# Shaping a minibinder for a bacterial polyketide cyclase

The surface this binder covers on its target, a bacterial polyketide cyclase, consists of an N-terminal helix and neighboring strands, where nonpolar side chains lie among polar and charged ones. The 90-residue minibinder meets it mainly with its second and third helices. Every structure and binding outcome here is computed, and none is measured.

Target sequence: MSQSEILNRYLSAKNAGNPDGVAACFTDDASVHDERNTHEGRAAIRAWSADAIKRYRLQSTLVELAAKDNILTAQIRVQGDFAGSPATLEHQFTLQDDLIRRLEIS

Starting binder sequence: SSEELVEELREVLEEIQRKLEEEGLYPGPEVQNLAQNFFIVAMQIVPEELKEKLFNAQWELNKAVREGDEEGAKETIREVIELGEEILEQ

Predicted complex (target, then binder):
């Protein structure tokens, strides 16, 4: 699976409001790190995604993308029902076995 | 490389066009997936003067699909095709 394909699956699932689809993009032992929290494992990642979808009606739109080795660095504009929307946040995806092993959002 | 990404962009654009010819102008799930792949590849090679246009096309398509705006989705997928052709001419 190309690096473009896993990013496609992530963005598509997130924008469709599909937390199971989002979680499926990650390895079993993956983590998501944002400024406030770390979410370890698919169950926590699913819960993180479901909560964000429910609370904010998020739309994520790709602004820029750079790929090097197994790391995708994307600038993503996130829009939703939250203070400071829209915001462009850096998403760093570390890939392993054609899935996301680590996602860092800043 | 840039040459590999340009070829990938050409291939995905051609596939979008083929699907629309076969299935009609509304971008169904398969065309939506191809369009997202187009944006991911295109963002890596788009000339600076077309970046805003590329971002706007992505935003408008996603919005139209999410809101069930059939005519908006049809119009925006045409814009995606035109934009892809413009990028490939650079």
């Amino acid at each position: 699976m190309s690096q473009s394909e896993i990013l496609n699956r992530y963005l598509s699932a997130k924008n469709a409001g599909n937390p199971d689809g989002v979680a499926a993009c990650f390895t079993d032992d993956a983590s998501v790190h944002d400024e406030r929290n770390t979410h370890e494992g698919r169950a926590a990642i699913r819960a993180w995604s479901a909560d964000a979808i429910k609370r904010y009606r998020l739309q994520s739109t790709l602004v820029e993308l750079a790929a090097k080795d197994n790391i995708l660095t994307a600038q993503i504009r996130v829009q939703g029902d939250f203070a400071g929307s829209p915001a462009t946040l850096e998403h760093q995806f570390t890939l392993q076995d054609d899935l996301i092993r680590r996602l860092e959002i800043s | 490389s840039s040459e590999e990404l340009v070829e990938e962009l050409r291939e995905v654009l051609e596939e979008i066009q083929r699907k629309l010819e076969e299935e009609g102008l509304y971008p169904g799930p398969e065309v939506q997936n191809l369009a997202q792949n187009f944006f991911i590849v295109a963002m890596q090679i788009v000339p600076e003067e077309l970046k805003e246009k590329l971002f706007n096309a992505q935003w408008e398509l996603n919005k139209a699909v999410r809101e069930g705006d059939e005519e908006g989705a049809k119009e925006t997928i045409r814009e995606v095709i035109e934009l892809g052709e413009e990028i490939l001419e650079q």

Each trial makes substitutions in the working design, the best binder so far, and is compared with it.

## Trial 1

What does Q36L, in binder helix 2, do?

Result: It is predicted to be advantageous and is kept. Glutamine rests against target N8, while leucine also reaches target L11, suggesting a benefit from pairing nonpolar side chains.

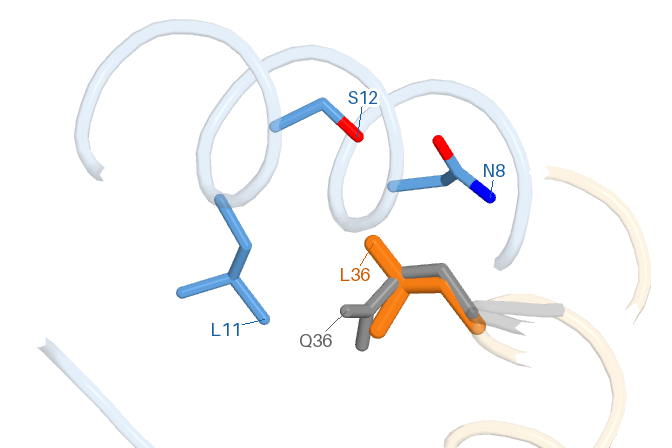
Q36L with target N8, L11 and S12, showing the old side chain in gray, the new in orange and target residues in blue. Only one of the repeated predictions is pictured each time, with dashes for its possible hydrogen bonds; a bond that most other predictions lack is treated as absent in the text.

## Trial 2

How do N37H in helix 2 and K63E in helix 3 fare together?

Result: Predicted binding is about the same, and neither is kept. Histidine loses asparagine's hydrogen bond to target N8, while E63 only grazes target Q79. New hydrogen bonds elsewhere, to target S2, S4 and S12, may compensate.

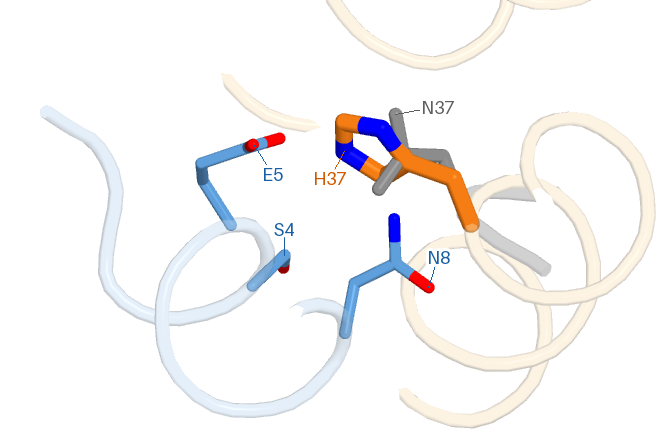
N37H with target S4, E5 and N8.

## Trial 3

What follows from F55A in helix 3?

Result: Predicted binding is stronger, so alanine stays. Phenylalanine lies against target T61, V63 and R77, whereas alanine merely brushes target L62. Meanwhile, binder I40 gains contact with target L62, and binder E52 forms a salt bridge with target R77. The helices may settle better, though the contacts leave the cause uncertain.

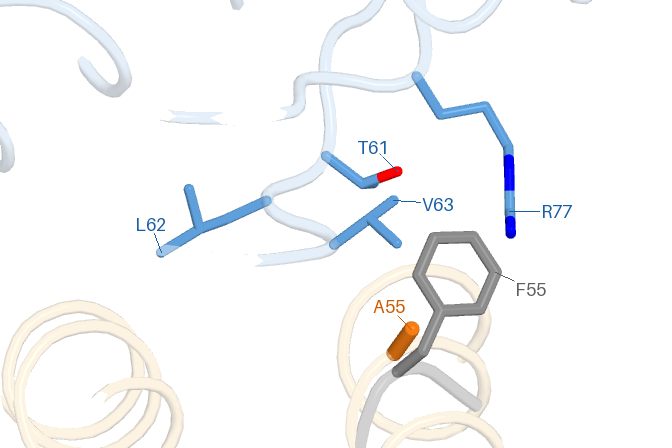
F55A with target T61, L62, V63 and R77.

## Trial 4

What happens with Q44L in helix 2 plus L50Y in helix 3?

Result: The pair is predicted to be advantageous, and both join the working design. L44 keeps glutamine's contact with target L65 and adds target A66, while position 50 has no consistent contact before or after. Better nonpolar contact plausibly outweighs binder E48 approaching the like-charged target E64, but neither substitution can be credited alone.

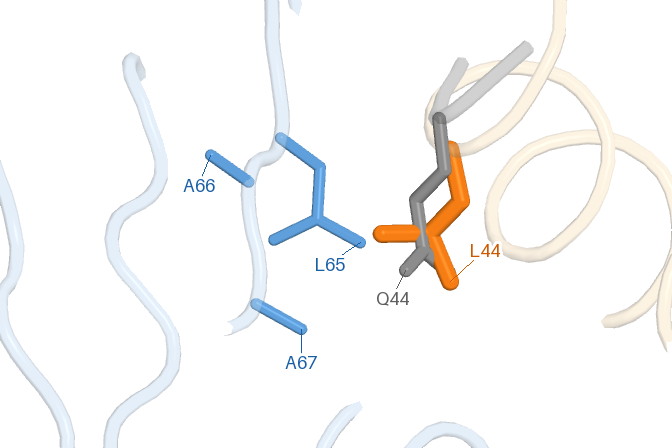
Q44L with target L65, A66 and A67.

## Trial 5

How does F39Y in helix 2 compare?

Result: It is predicted to be tolerated, with no gain, and is not kept. Either ring only skims target L62, so the added hydroxyl probably has little to engage.

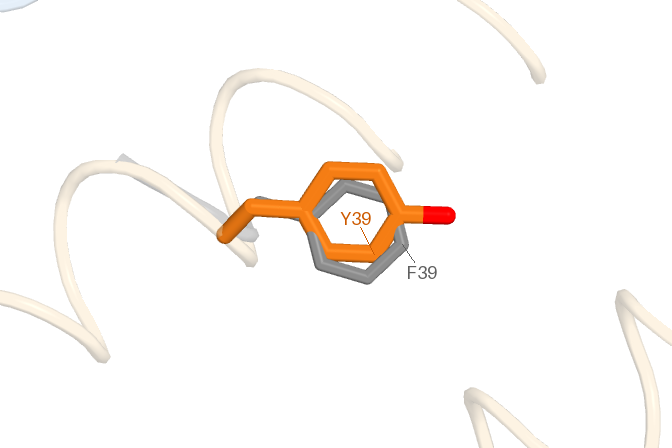
F39Y, with no target residue near enough to draw.

## Trial 6

What is the effect of N33D in helix 2?

Result: Predicted binding holds steady, and N33 stays. Aspartate is shaped like asparagine and preserves the hydrogen bonding to target N8, including that involving the backbone, which may explain the tolerance.

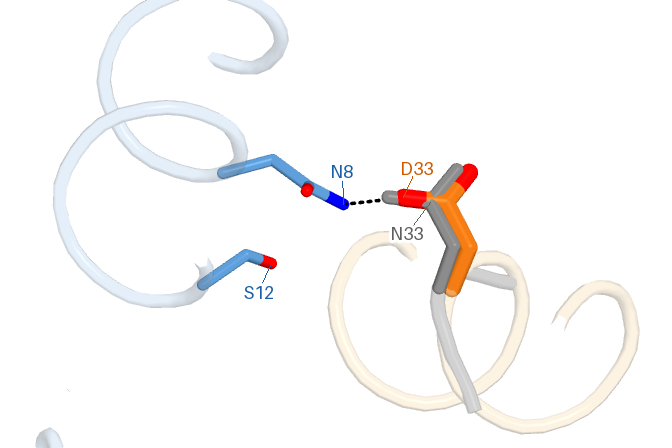
N33D with target N8 and S12.

## Trial 7

What comes of combining I40V in helix 2 with Q58L in helix 3?

Result: The pair is predicted to be severely damaging and is dropped. In the working design, I40 nestles among target S4, L7, N8 and L62, and Q58 hydrogen-bonds to the backbone of target L62. The variant cannot be placed reliably on the target, so its contacts cannot apportion the blame.

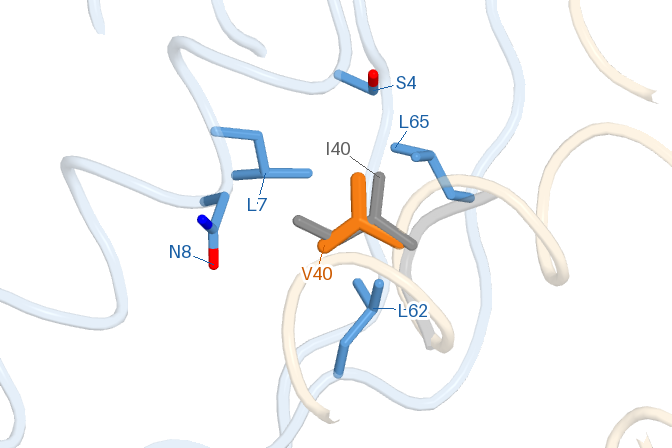
I40V with target S4, L7, N8, L62 and L65.

## Trial 8

How does L36W in helix 2 fare?

Result: Predicted binding is much weaker, so leucine remains. Tryptophan touches target N8 and L11 but loses leucine's current contact with target S12. Despite some gains elsewhere, binder I40 loses contact with target L62, and binder R66 no longer lies against target Q59. The bulky ring may shift the binder's seating.

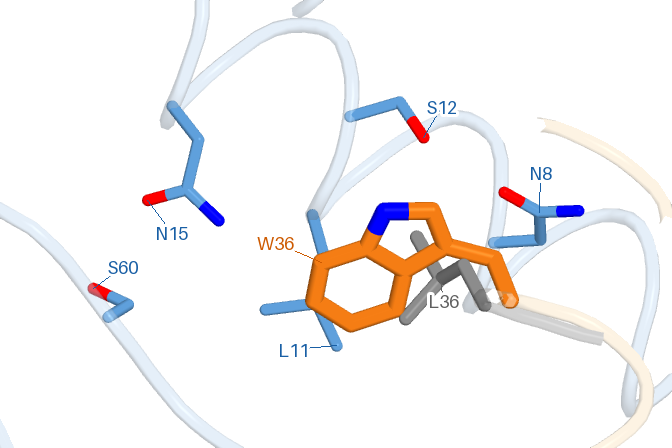
L36W with target N8, L11, S12, N15 and S60.

## Trial 9

What does Q58L do alone?

Result: It is predicted to be highly damaging and is rejected. Leucine still lies against target T61 and L62, but cannot make glutamine's hydrogen bond to the latter's backbone. That bond appears important, perhaps because covering a backbone polar group without offering it a partner is costly.

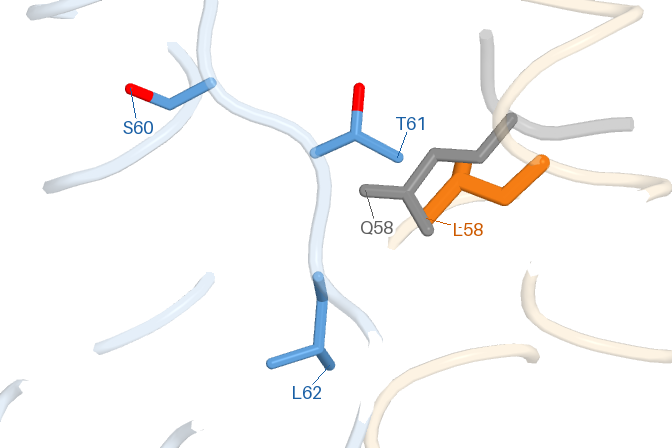
Q58L with target S60, T61 and L62.

## Trial 10

What happens when L44I in helix 2 accompanies A55D in helix 3?

Result: Predicted binding is far weaker, and neither is kept. In the working design, L44 meets target L65 and A66, and A55 now sits against target V63. The variant has no dependable modelled position. A charge beside valine or altered branching at position 44 could be responsible.

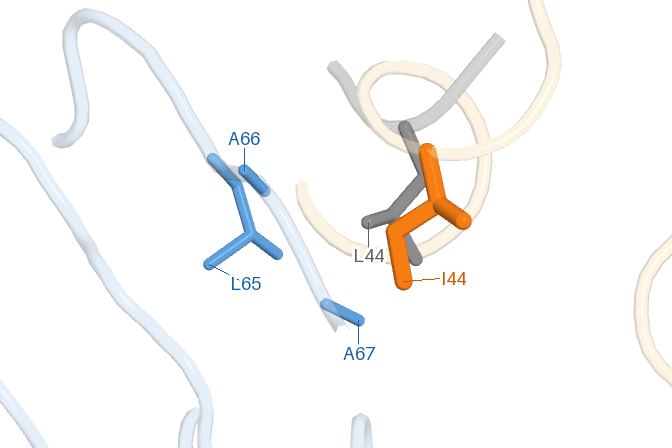
L44I with target L65, A66 and A67.

## Trial 11

How do L44S in helix 2 and R66I in helix 3 compare with the working design?

Result: Together they are predicted to be very damaging, and both are discarded. Serine hardly reaches target L65 and loses target A66. Isoleucine stays against target Q59 but lacks arginine's hydrogen bond to it. Either loss could matter, as could the lost hydrogen bond from binder E8 to target S4.

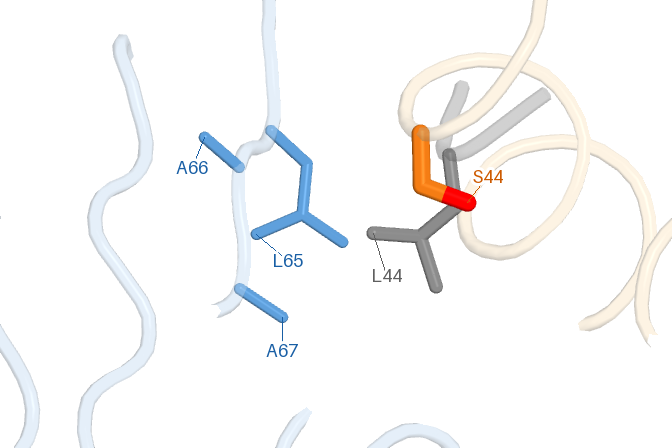
L44S with target L65, A66 and A67.

## Trial 12

What follows from L44Q in helix 2 with K51V in helix 3?

Result: Predicted binding is weaker, so the working design stands. Glutamine retains target L65 but gives up target A66, while valine trades lysine's salt bridge with target E64 for a faint touch on target V63. Binder E8 also loses its bond to target S4. These effects cannot be separated.

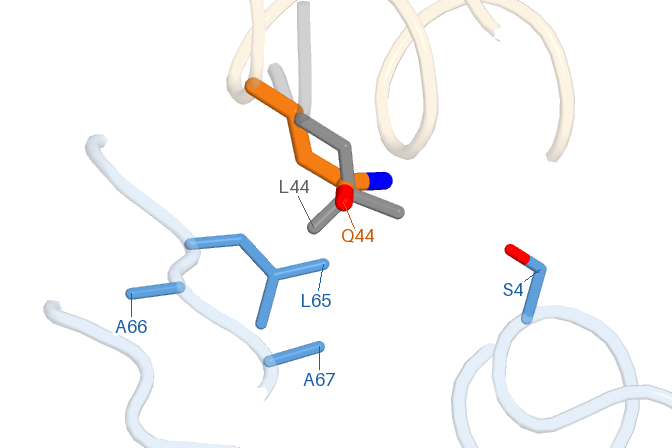
L44Q with target S4, L65, A66 and A67.

## Trial 13

What does N37E in helix 2 do?

Result: This substitution is predicted to be advantageous and is carried forward. Glutamate keeps a hydrogen bond to target N8, and also bonds to and rests against target S4. Its extra reach and accepting oxygens probably suit these polar residues on successive helical turns, which histidine only grazes.

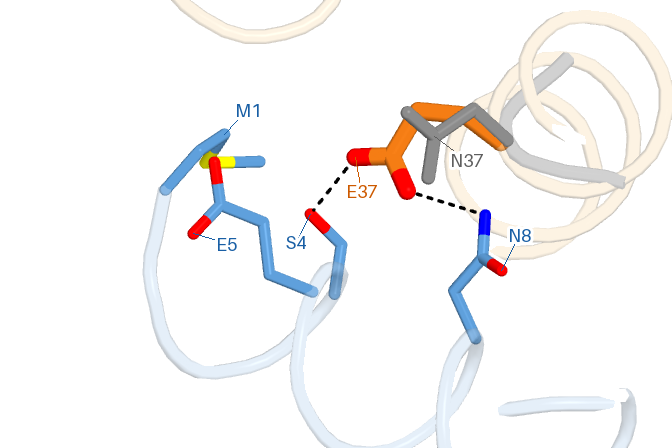
N37E with target M1, S4, E5 and N8.

## Trial 14

How does L44F in helix 2 turn out?

Result: Weaker binding is predicted, and leucine stays. Both side chains contact target L65, A66 and A67, but binder E37 no longer rests against target S4. The larger, rigid ring may fit less comfortably and nudge helix 2.

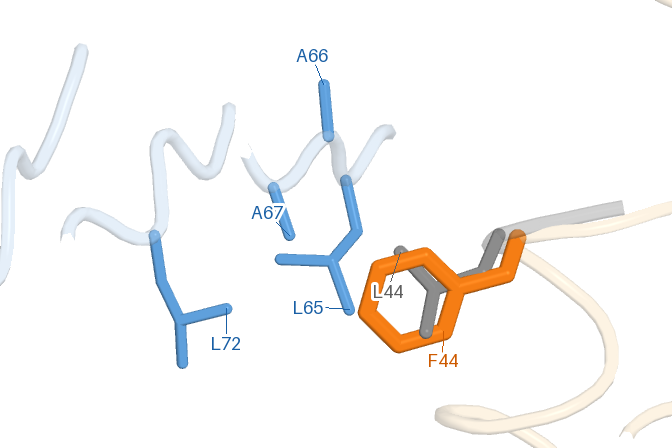
L44F with target L65, A66, A67 and L72.

## Trial 15

What is the effect of I40K in helix 2?

Result: It is predicted to be severely damaging and is not adopted. Isoleucine spans target L7 on the helix and target L62 on the strand, whereas the lysine variant finds no reliable placement. Burying a charge between those leucines is a likely problem.

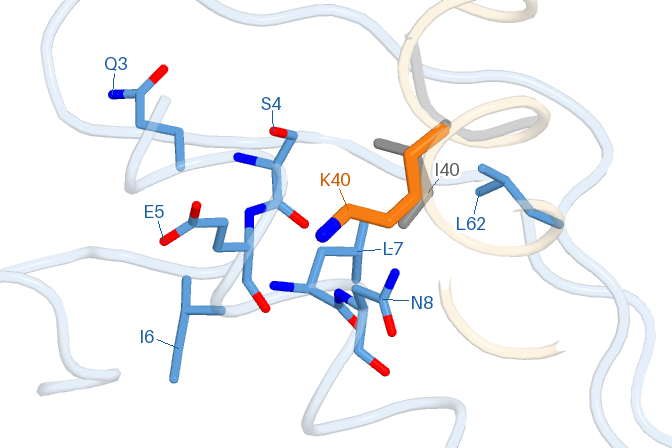
I40K, with the variant overlaid on the earlier design's pose, beside target Q3, S4, E5, I6, L7, N8 and L62.

## Trial 16

What happens with E52R in helix 3?

Result: The substitution is predicted to be tolerated, with no advantage, so E52 remains. Arginine loses the salt bridge to target R77 and finds no lasting replacement contact, suggesting that this bridge contributes little.

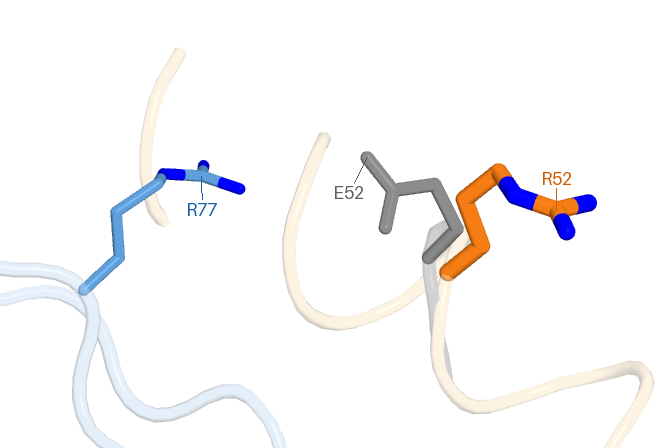
E52R with target R77.

## Trial 17

How do M43L in helix 2 and A55K in helix 3 fare together?

Result: Much weaker binding is predicted, and both are dropped. Position 43 still meets target L62 and V63, and position 55 still meets target V63. Elsewhere, binder N33 loses a hydrogen bond to target N8, binder K51 its salt bridge to target E64, and binder R66 its close fit against target Q59. Either substitution might disturb the wider interface.

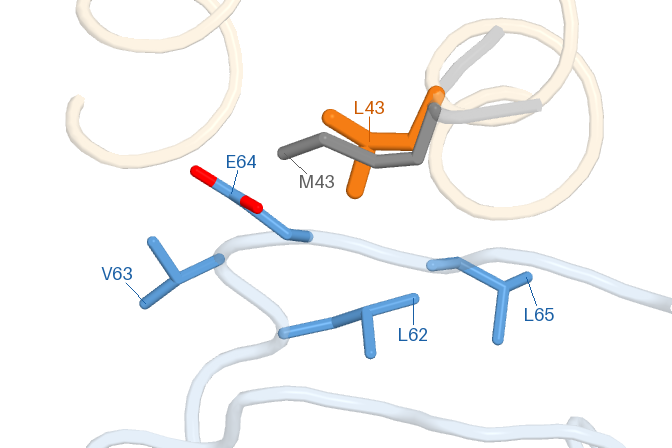
M43L with target L62, V63, E64 and L65.

## Trial 18

What comes of A55W in helix 3?

Result: Predicted binding is essentially unchanged, and alanine is retained. Tryptophan keeps contact with target V63, adds target T61 and R77, and hydrogen-bonds to that threonine. The contacts do not explain why it matches alanine when phenylalanine does not, and size alone cannot account for it.

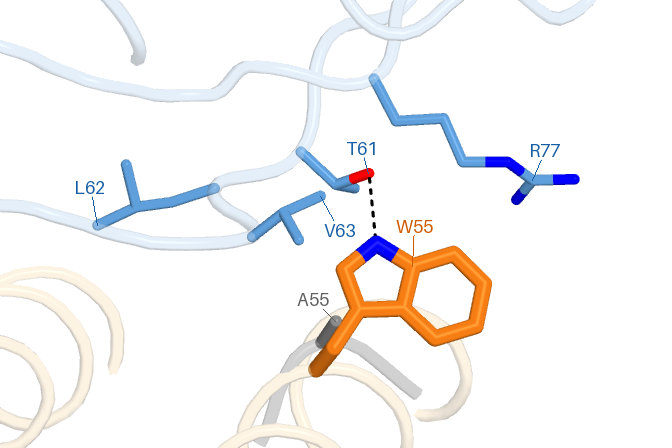
A55W with target T61, L62, V63 and R77.

## Trial 19

How does I40R in helix 2 compare?

Result: It is predicted to be highly damaging, so isoleucine stays. The fit among target S4, L7, N8 and L62 gives way to an uncertain placement. As with lysine, a long, charged side chain seems unsuited to this site.

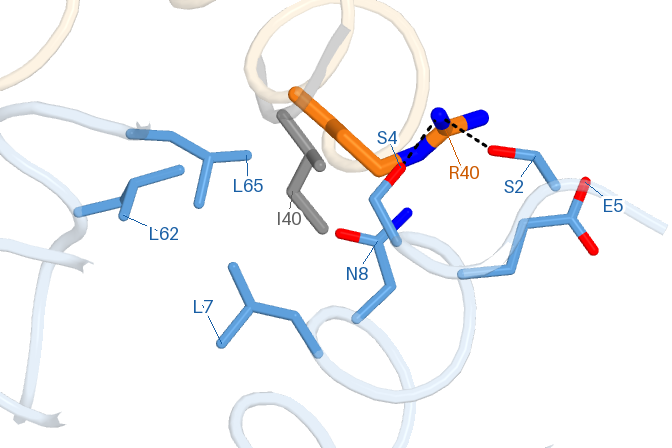
I40R with target S2, S4, E5, L7, N8, L62 and L65.

## The final design

The best design comes from trial 13 and carries Q36L, N37E, Q44L, L50Y and F55A. Its predicted binding is far stronger than the starting binder's, and its interface is modelled with confidence.

Final binder sequence: SSEELVEELREVLEEIQRKLEEEGLYPGPEVQNLALEFFIVAMLIVPEEYKEKLANAQWELNKAVREGDEEGAKETIREVIELGEEILEQ

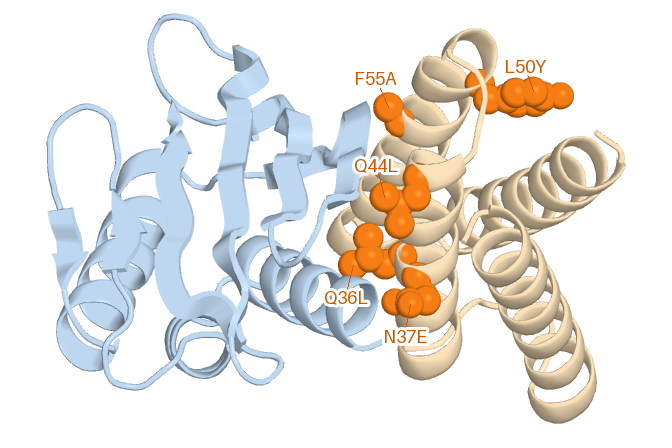
The final complex, with the target in pale blue, the binder in pale orange and side chains that differ from the start as orange spheres.

## What this target wants from a binder

The predictions favor a stripe of medium-sized nonpolar side chains on binder helix 2: L36 against target L11, I40 between target L7 and L62, M43 against target L62 and V63, and L44 along target L65 to A67. Beside it, they favor glutamate at 37 to bond with target S4 and N8, and accept asparagine or aspartate at 33.

On binder helix 3, the clearest preference is for Q58, which hydrogen-bonds to the backbone of target L62. The favored design also pairs binder K51 with target E64, binder W59 with target Q79 and binder R66 with target Q59. These, like binder M43, are never tested alone. Binder position 55 accepts alanine or tryptophan, and positions 39 and 52 show some latitude.

The predictions argue against positive charge at binder position 40, tryptophan at 36, phenylalanine at 44 and leucine at 58. Charge at 55 and polar residues at 44 also look unfavorable, although that evidence comes only from paired substitutions.